# Nanobody mutations at a lysine-bearing surface of a sigma-70 region 4 domain

A helical lysine stands out at this site, offering a binder a positive charge, a hydrocarbon stem and backbone hydrogen bonds. It belongs to the target, an RNA polymerase sigma-70 region 4 domain-containing protein from Alphaproteobacteria. Every structure and binding outcome described here is computed rather than measured.

Target sequence: MEQSASGPEQERNAAIYVAVMDGATFGQLAEKYGISRVRVKKAYAREREKAWEARRRGESSYRDRPFPADV

Starting nanobody: QVQLVETGGGSVQAGDSLTLSCAASERLFRYLDLGWYRQVPGKEREPVAALNSGSGRTNYADSVEGRFTISRDNAKNTMYLRMSSLKPEDTAVYYCAASWGLGSAWSYRYWGQGTQVTVSS

Backbone model:
Amino acid sequence: MEQSASGPEQERNAAIYVAVMDGATFGQLAEKYGISRVRVKKAYAREREKAWEARRRGESSYRDRPFPADV
Amino acid sequence: QVQLVETGGGSVQAGDSLTLSCAASERLFRYLDLGWYRQVPGKEREPVAALNSGSGRTNYADSVEGRFTISRDNAKNTMYLRMSSLKPEDTAVYYCAASWGLGSAWSYRYWGQGTQVTVSS
């Protein structure tokens, strides 16, 4: 079953999420990780959904942060 | 927030070696872009060394190239600056710095409190 990113890719995607919350742009992260801006945006969106779901369950996310406007 | 704490500073003589450590409170440490800066009182902070987390590439100021080495241990969430062939001109407060993404501005977001290095002739 291939529903989510592998372990190292999941960690990278978490790093993308916290970086965007910290003010990095999709372009900066695309350059940093050697992937397309589209893939960065998709990774961010997926991680944002995970953070939203964790809040609905009453869990503290590993990076409690307000949801930003789209970057 | 990423908290950074420098250790390893001190007083040494010209020609000595010294290794600085920077411990980070961040489990995603391996994805941080890392750097060392130094500041002499009355002057602006200046870059010393940088490590790009994605490529692993390192960069050094001309004044320290060949003498200083930046490195990291991802298992310990710690980066290092090994300083050899120290000169009195290397006397400064050394700061570790980190960011999730530098972009073209080389603007680090997180900074340590600094550690003093004093090199006597």
């Amino acid at each position: 079953m291939e529903q989510s990113a592998s372990g190292p890719e999941q960690e990278r995607n978490a790093a993308i999420y916290v970086a965007v919350m910290d003010g990095a742009t999709f372009g900066q992260l695309a350059e940093k990780y050697g992937i397309s801006r589209v893939r960065v945006k998709k990774a961010y969106a997926r991680e944002r959904e995970k953070a939203w779901e964790a809040r609905r369950r009453g869990e503290s996310s590993y990076r409690d942060r307000p949801f930003p406007a789209d970057v | 927030q990423v908290q950074l704490v420098e250790t390893g500073g001190g007083s040494v003589q010209a020609g000595d070696s010294l290794t600085l450590s920077c411990a980070a409170s961040e489990r995603l440490f391996r994805y941080l872009d890392l750097g060392w800066y130094r500041q002499v009182p009355g002057k602006e902070r200046e870059p010393v060394a940088a490590l790009n987390s994605g490529s692993g590439r390192t960069n050094y100021a001309d004044s320290v190239e060949g003498r200083f080495t930046i490195s990291r241990d991802n298992a310990k969430n710690t980066m290092y600056l090994r300083m050899s062939s120290l000169k009195p001109e290397d006397t400064a407060v050394y700061y570790c710095a980190a960011s999730w993404g530098l972009g073209s501005a080389w603007s680090y977001r997180y900074w340590g409190q600094g550690t003093q290095v004093t090199v006597s002739s």

Numbering is sequential along each chain, and residues are the nanobody's unless marked as the target's. Initially, target Lys32 pairs with Asp33 and hydrogen-bonds to Ser53 and the backbones of Tyr31 and Trp100. Trp100, Arg109 and Tyr110 surround target Asp22, while Leu28 rests on target Ala14. The starting design is the first lead.

## 1. E26G/G103N

E26G/G103N is predicted to be severely damaging. Glu26 in CDR1 only grazes target Arg63, as Gly103 in CDR3 does target Gln28, yet the mutant has no reliable binding mode. These faint contacts do not explain the loss.

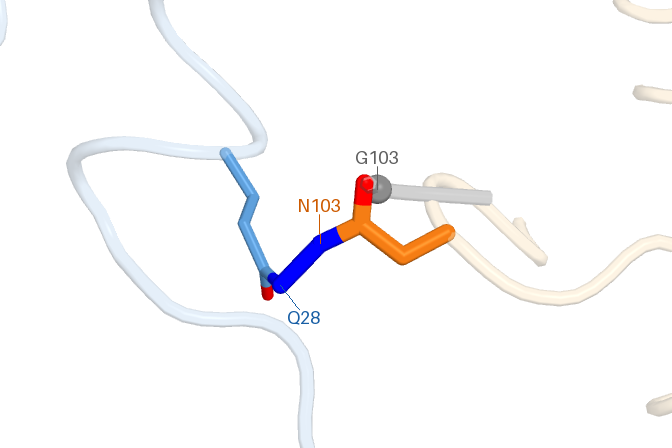
G103N near target Gln28, with the old side chain gray, the new one orange and target residues blue. Each close-up shows one of several predicted models, with close polar atoms joined by dashes; the text goes by what most predictions agree on, which may be fewer bonds.

## 2. D33Y/G103N

D33Y/G103N is expected to be a much weaker binder, and cannot be placed with confidence. Tyrosine cannot reproduce the salt bridge from Asp33 in CDR1 to target Lys32, although G103N may also contribute.

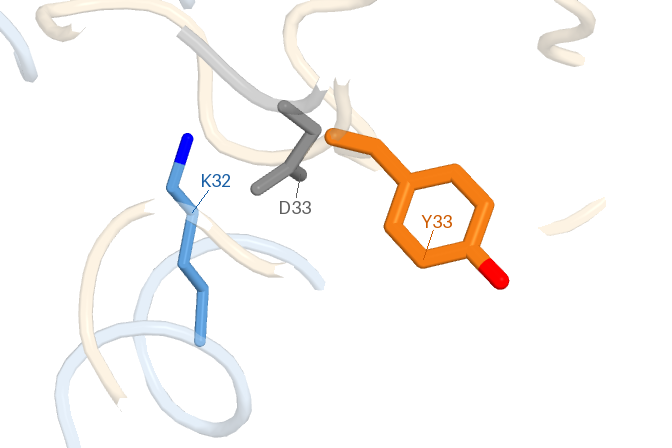
D33Y, overlaid on the earlier pose, beside target Lys32.

## 3. L28Q/G103P

L28Q/G103P is far inferior by the score, with an uncertain pose. Glutamine puts a polar amide where the CDR1 leucine covers target Ala14, and proline constrains CDR3. Either could be responsible.

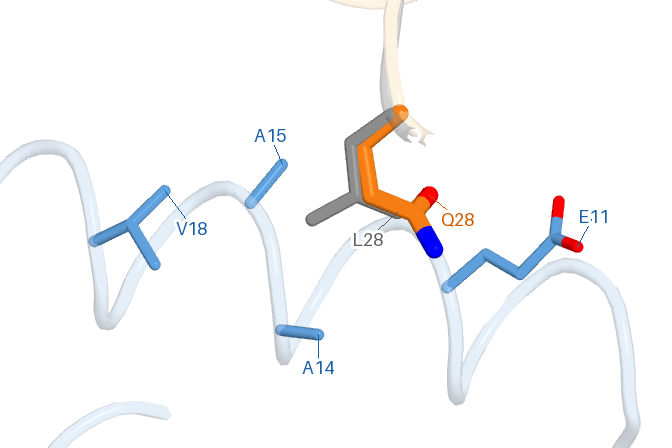
L28Q, overlaid on the earlier pose, with target Glu11, Ala14, Ala15 and Val18.

## 4. E26L

E26L is computed to be highly unfavorable, leaving no dependable complex. Glu26 scarcely reaches target Arg63, but both its replacements remove a negative charge, so longer-range attraction may matter.

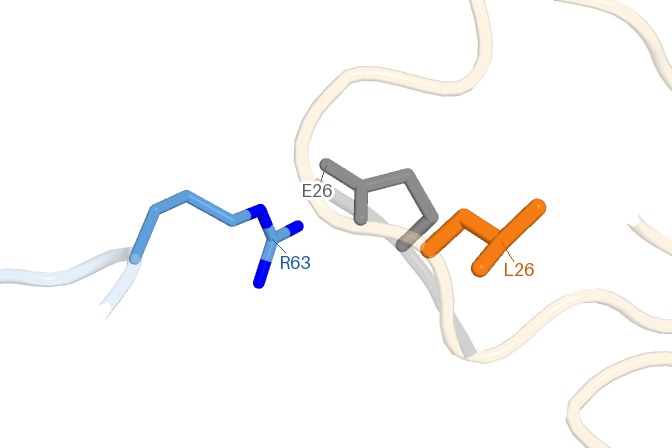
E26L, overlaid on the earlier pose, near target Arg63.

## 5. D33R/Y110H

D33R/Y110H is predicted to be strongly deleterious, and its placement is unresolved. Arginine sets a like charge against target Lys32, while histidine shrinks the CDR3 ring that contacts and hydrogen-bonds to target Asp22. Repulsion is a plausible cause, but is not isolated.

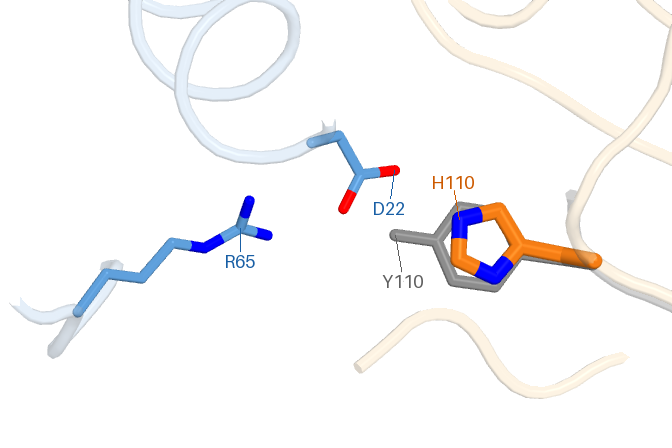
Y110H, overlaid on the earlier pose, with target Asp22 and Arg65.

## 6. L102G

L102G is predicted to be advantageous. This CDR3 position only brushes target Gln28 before and after, and Tyr110 loses its packing against target Asp22, so the contacts do not explain the gain. Glycine may let the loop settle more easily. The mutant becomes the current lead.

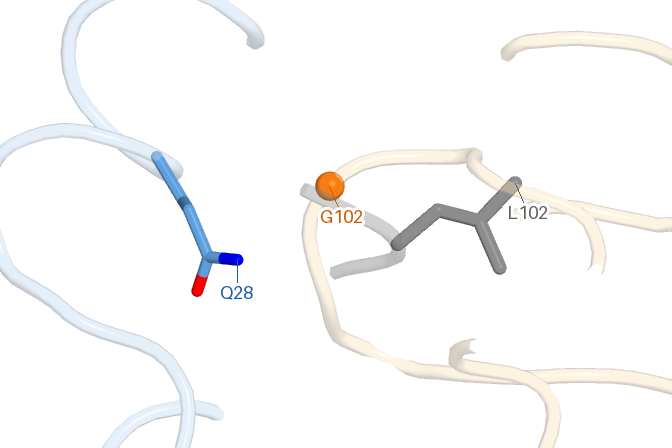
L102G near target Gln28.

## 7. Y31R

Y31R is expected to bind far more weakly than the current lead, with no credible pose. The CDR1 tyrosine lies against target Glu11, Arg12, Ala15 and Tyr33 and hydrogen-bonds to the backbone of target Pro8. A flexible, charged arginine probably cannot fill this space as the ring does.

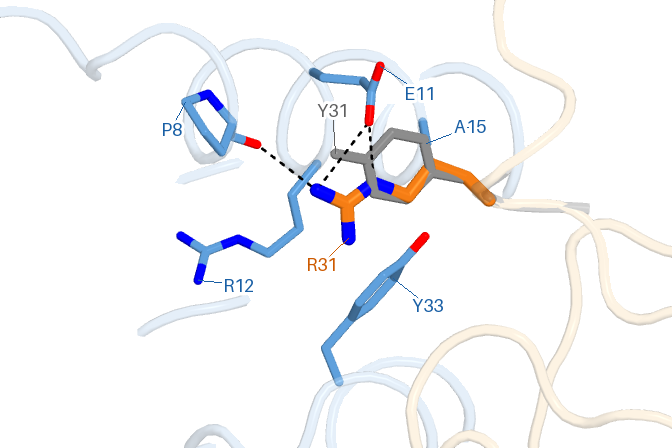
Y31R among target Pro8, Glu11, Arg12, Ala15 and Tyr33.

## 8. G101Q/R109L

G101Q/R109L is computed to be very unfavorable and yields no trustworthy complex. In CDR3, leucine forfeits Arg109's salt bridge and hydrogen bond to target Asp22, while glutamine adds polar bulk where Gly101 skims target Ala24 and Lys32. Their effects cannot be separated.

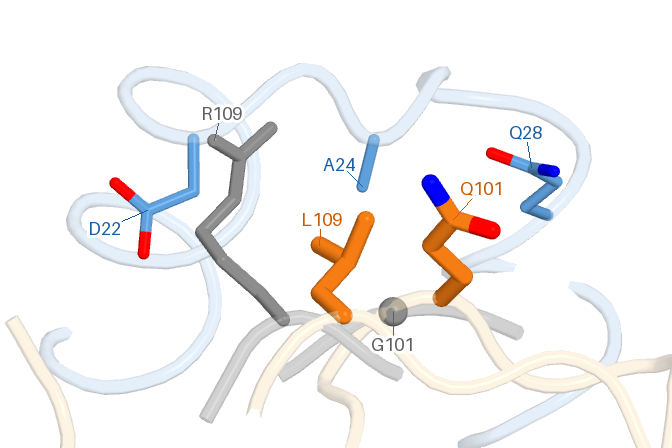
G101Q/R109L with target Asp22, Ala24 and Gln28.

## 9. D33I/G102A

By the score, D33I/G102A is greatly inferior, and its orientation is uncertain. Alanine restores a small side chain near target Gln28, and isoleucine removes the charge facing target Lys32. Every mutant lacking Asp33 fares badly, suggesting that its salt bridge matters, though each carries another mutation.

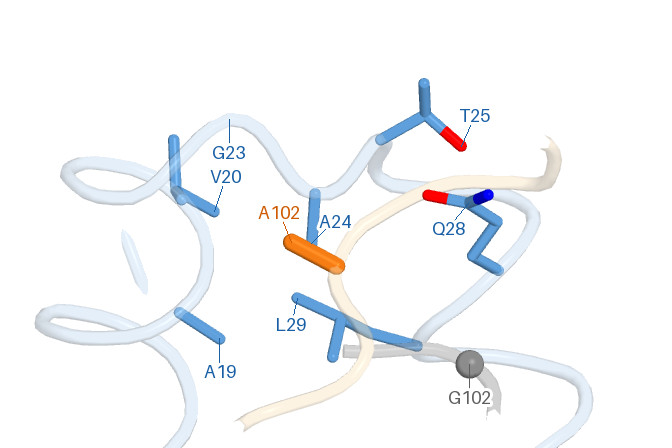
G102A, overlaid on the earlier pose, with nearby target residues including Gly23, Ala24 and Gln28.

## 10. S55D

S55D is predicted to be neutral. Ser55 in CDR2 sits at the fringe of target Lys32, and aspartate makes no lasting contact, probably lying too far away to pair with it. Arg109 loses its hydrogen bond to the backbone of target Asp22. The current lead is retained.

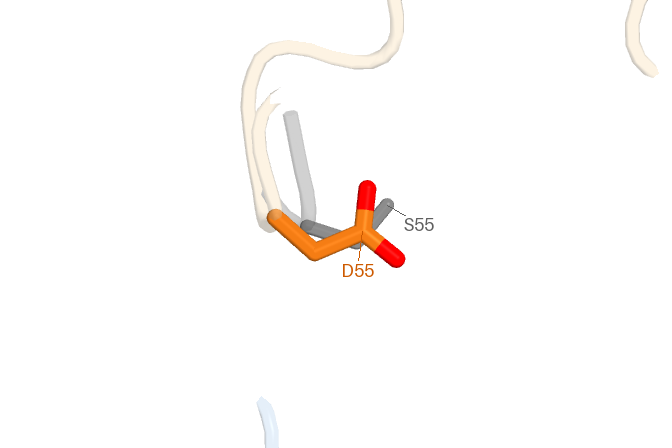
S55D, with no target residue close enough to be drawn.

## 11. Y31Q/S53K

A much weaker binder is expected from Y31Q/S53K, which has no convincing pose. Glutamine removes the ring lying against target Ala15 and Tyr33. In CDR2, lysine replaces a hydrogen-bond partner of target Lys32 with a like charge. Both may do harm.

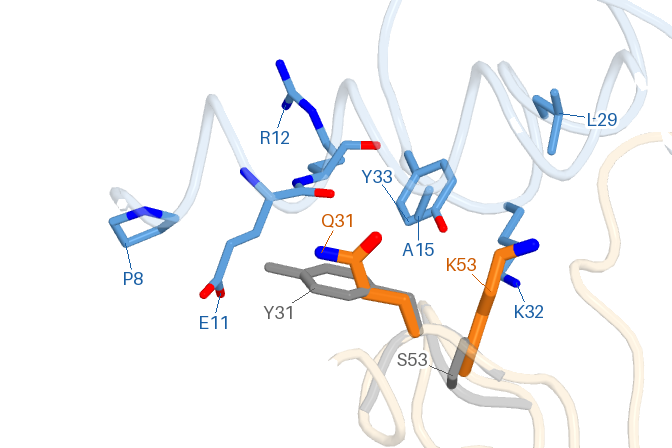
Y31Q/S53K, overlaid on the earlier pose, with target residues including Ala15, Lys32 and Tyr33.

## 12. L28V

L28V is predicted to be very damaging, leaving the binding mode undefined. In the current lead, Leu28 rests on target Glu11 and Ala14. Valine is also hydrophobic but shorter and branched nearer the backbone, so reach and shape appear to matter.

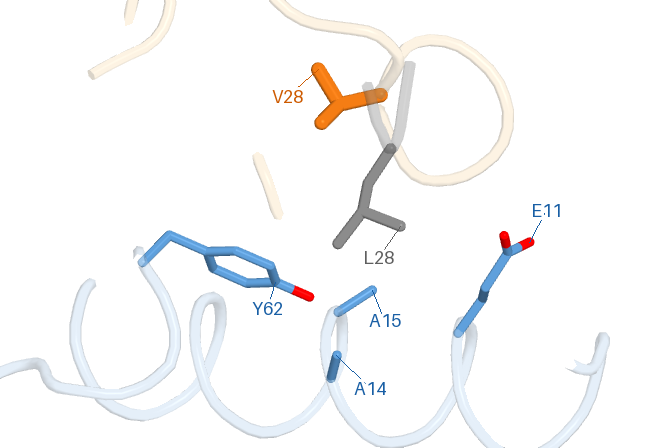
L28V, overlaid on the earlier pose, with target Glu11, Ala14, Ala15 and Tyr62.

## 13. Y31F/L32P

Y31F/L32P is computed to be markedly unfavorable and cannot be positioned reliably. Phenylalanine keeps the ring but lacks the hydroxyl available to target Pro8. Proline, replacing a leucine in marginal contact with target Lys32, may distort CDR1, so the hydroxyl's importance remains unsettled.

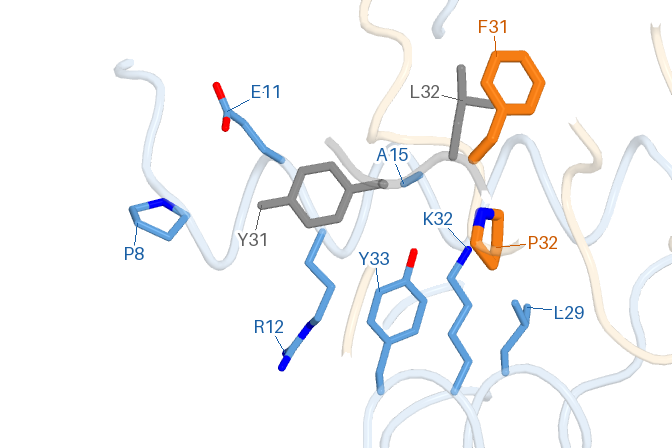
Y31F/L32P, overlaid on the earlier pose, with target residues including Pro8, Lys32 and Tyr33.

## 14. Y31R/L32F

Y31R/L32F is predicted to be highly deleterious, again without a dependable pose. Y31R alone suffices for such a loss, and a larger neighbor at position 32 does not compensate for the missing tyrosine.

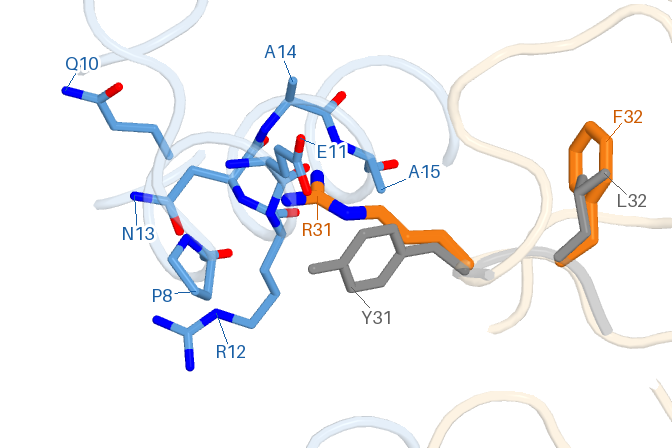
Y31R/L32F, overlaid on the earlier pose, with target residues including Pro8, Glu11, Arg12 and Ala15.

## 15. R30T/G54P

R30T/G54P is superior by the score. Threonine gives up Arg30's slight contact with target Glu11. In CDR2, where Gly54 hardly meets target Lys32, proline lies against both that lysine and target Tyr33, plausibly adding nonpolar contact and rigidity.

Around target Lys32, Ser53 now hydrogen-bonds through its backbone instead, Asp33 loses its packing and Trp100 its backbone hydrogen bond. Neither mutation is tested alone, and both pass into the current lead.

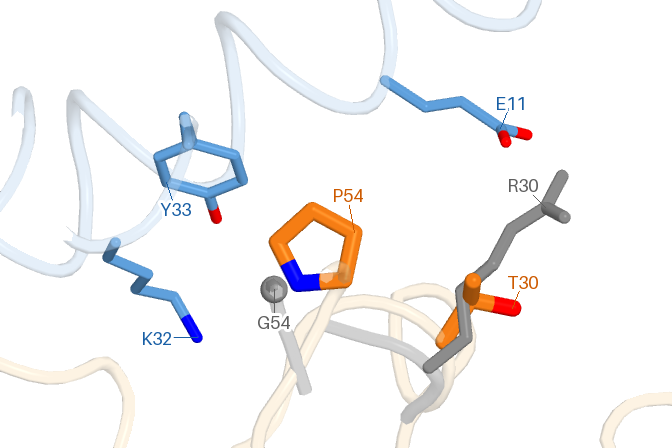
R30T/G54P with target Glu11, Lys32 and Tyr33.

## 16. L32I/P54N

L32I/P54N is expected to be a weaker binder. Ile32 loses leucine's slight contact with target Lys32. Asn54 still meets target Tyr33, but trades packing on the lysine for a hydrogen bond to its backbone. Ser53 and Trp100 recover their earlier hydrogen bonds, and Tyr110 its packing. These polar gains may be worth less than proline's fit, although L32I could share the blame.

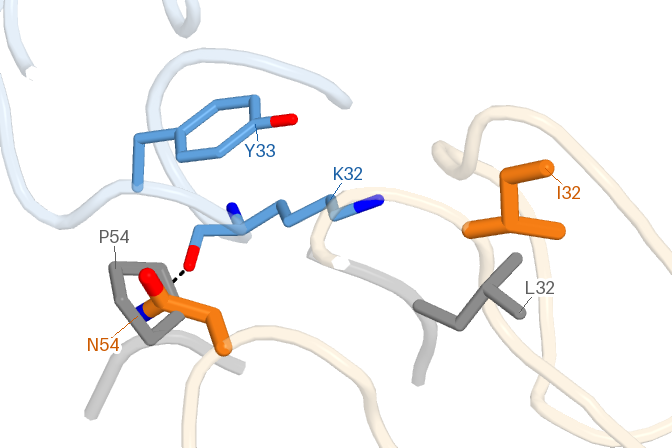
L32I/P54N beside target Lys32 and Tyr33.

## 17. G101V/Y110H

G101V/Y110H is predicted to be beneficial. Valine fits against target Ala24, Gln28 and Leu29, a largely nonpolar patch that glycine leaves mostly uncovered. His110 preserves the hydrogen bond to target Asp22, hinting that D33R is the main problem in mutant 5.

Elsewhere, Glu26 gains a salt bridge to target Arg65, Leu28 shifts from target Glu11 to Val18, and Trp100 gains packing on target Asp22. Tyr31 loses its hydrogen bond to target Pro8, and Ser53 its backbone bond to target Lys32. Valine's packing is a plausible but unisolated source of the improvement, and both mutations are kept.

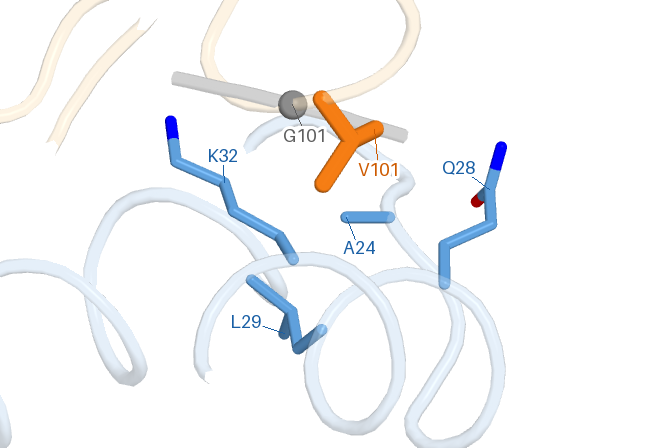
G101V with target Ala24, Gln28, Leu29 and Lys32.

## The final design and the preferences of the site

Mutant 17 is the best overall. It carries R30T/G54P/G101V/L102G/Y110H and is far superior to the start by the score, with a confidently predicted interface.

Final nanobody: QVQLVETGGGSVQAGDSLTLSCAASERLFTYLDLGWYRQVPGKEREPVAALNSPSGRTNYADSVEGRFTISRDNAKNTMYLRMSSLKPEDTAVYYCAASWVGGSAWSYRHWGQGTQVTVSS

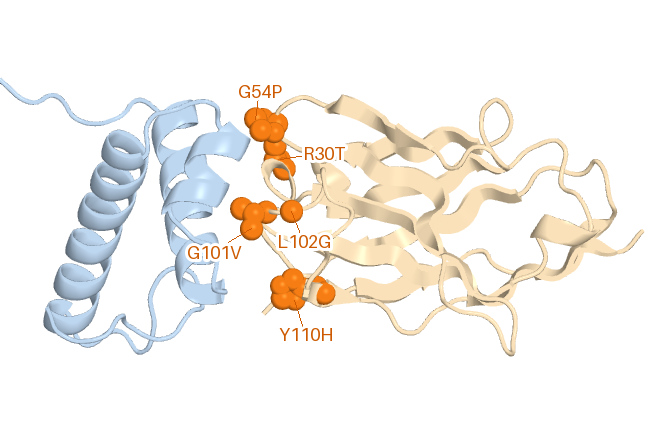
The final complex, with the target pale blue, the nanobody pale orange and side chains that differ from the start as orange spheres.

The predictions favor a nonpolar core: Leu28 on target Ala14 and Val18, Tyr31 against target Glu11, Arg12, Ala15 and Tyr33, and the unvaried Trp100 over target Val18, Ala19 and Asp22. Compact Pro54 and Val101 extend this packing, with glycine preferred to leucine at 102.

Complementary polar groups complete the modelled interface. Asp33 pairs with target Lys32, Glu26 with target Arg65 and Arg27 with target Asp64, while tyrosine or histidine at 110 hydrogen-bonds to target Asp22.

The predictions argue most directly against shortening Leu28, replacing Tyr31 with arginine or making position 26 hydrophobic. On the weaker evidence of paired mutations, they also disfavor losing Asp33 or Arg109, placing positive charge beside target Lys32, and altering Leu32 or Gly103.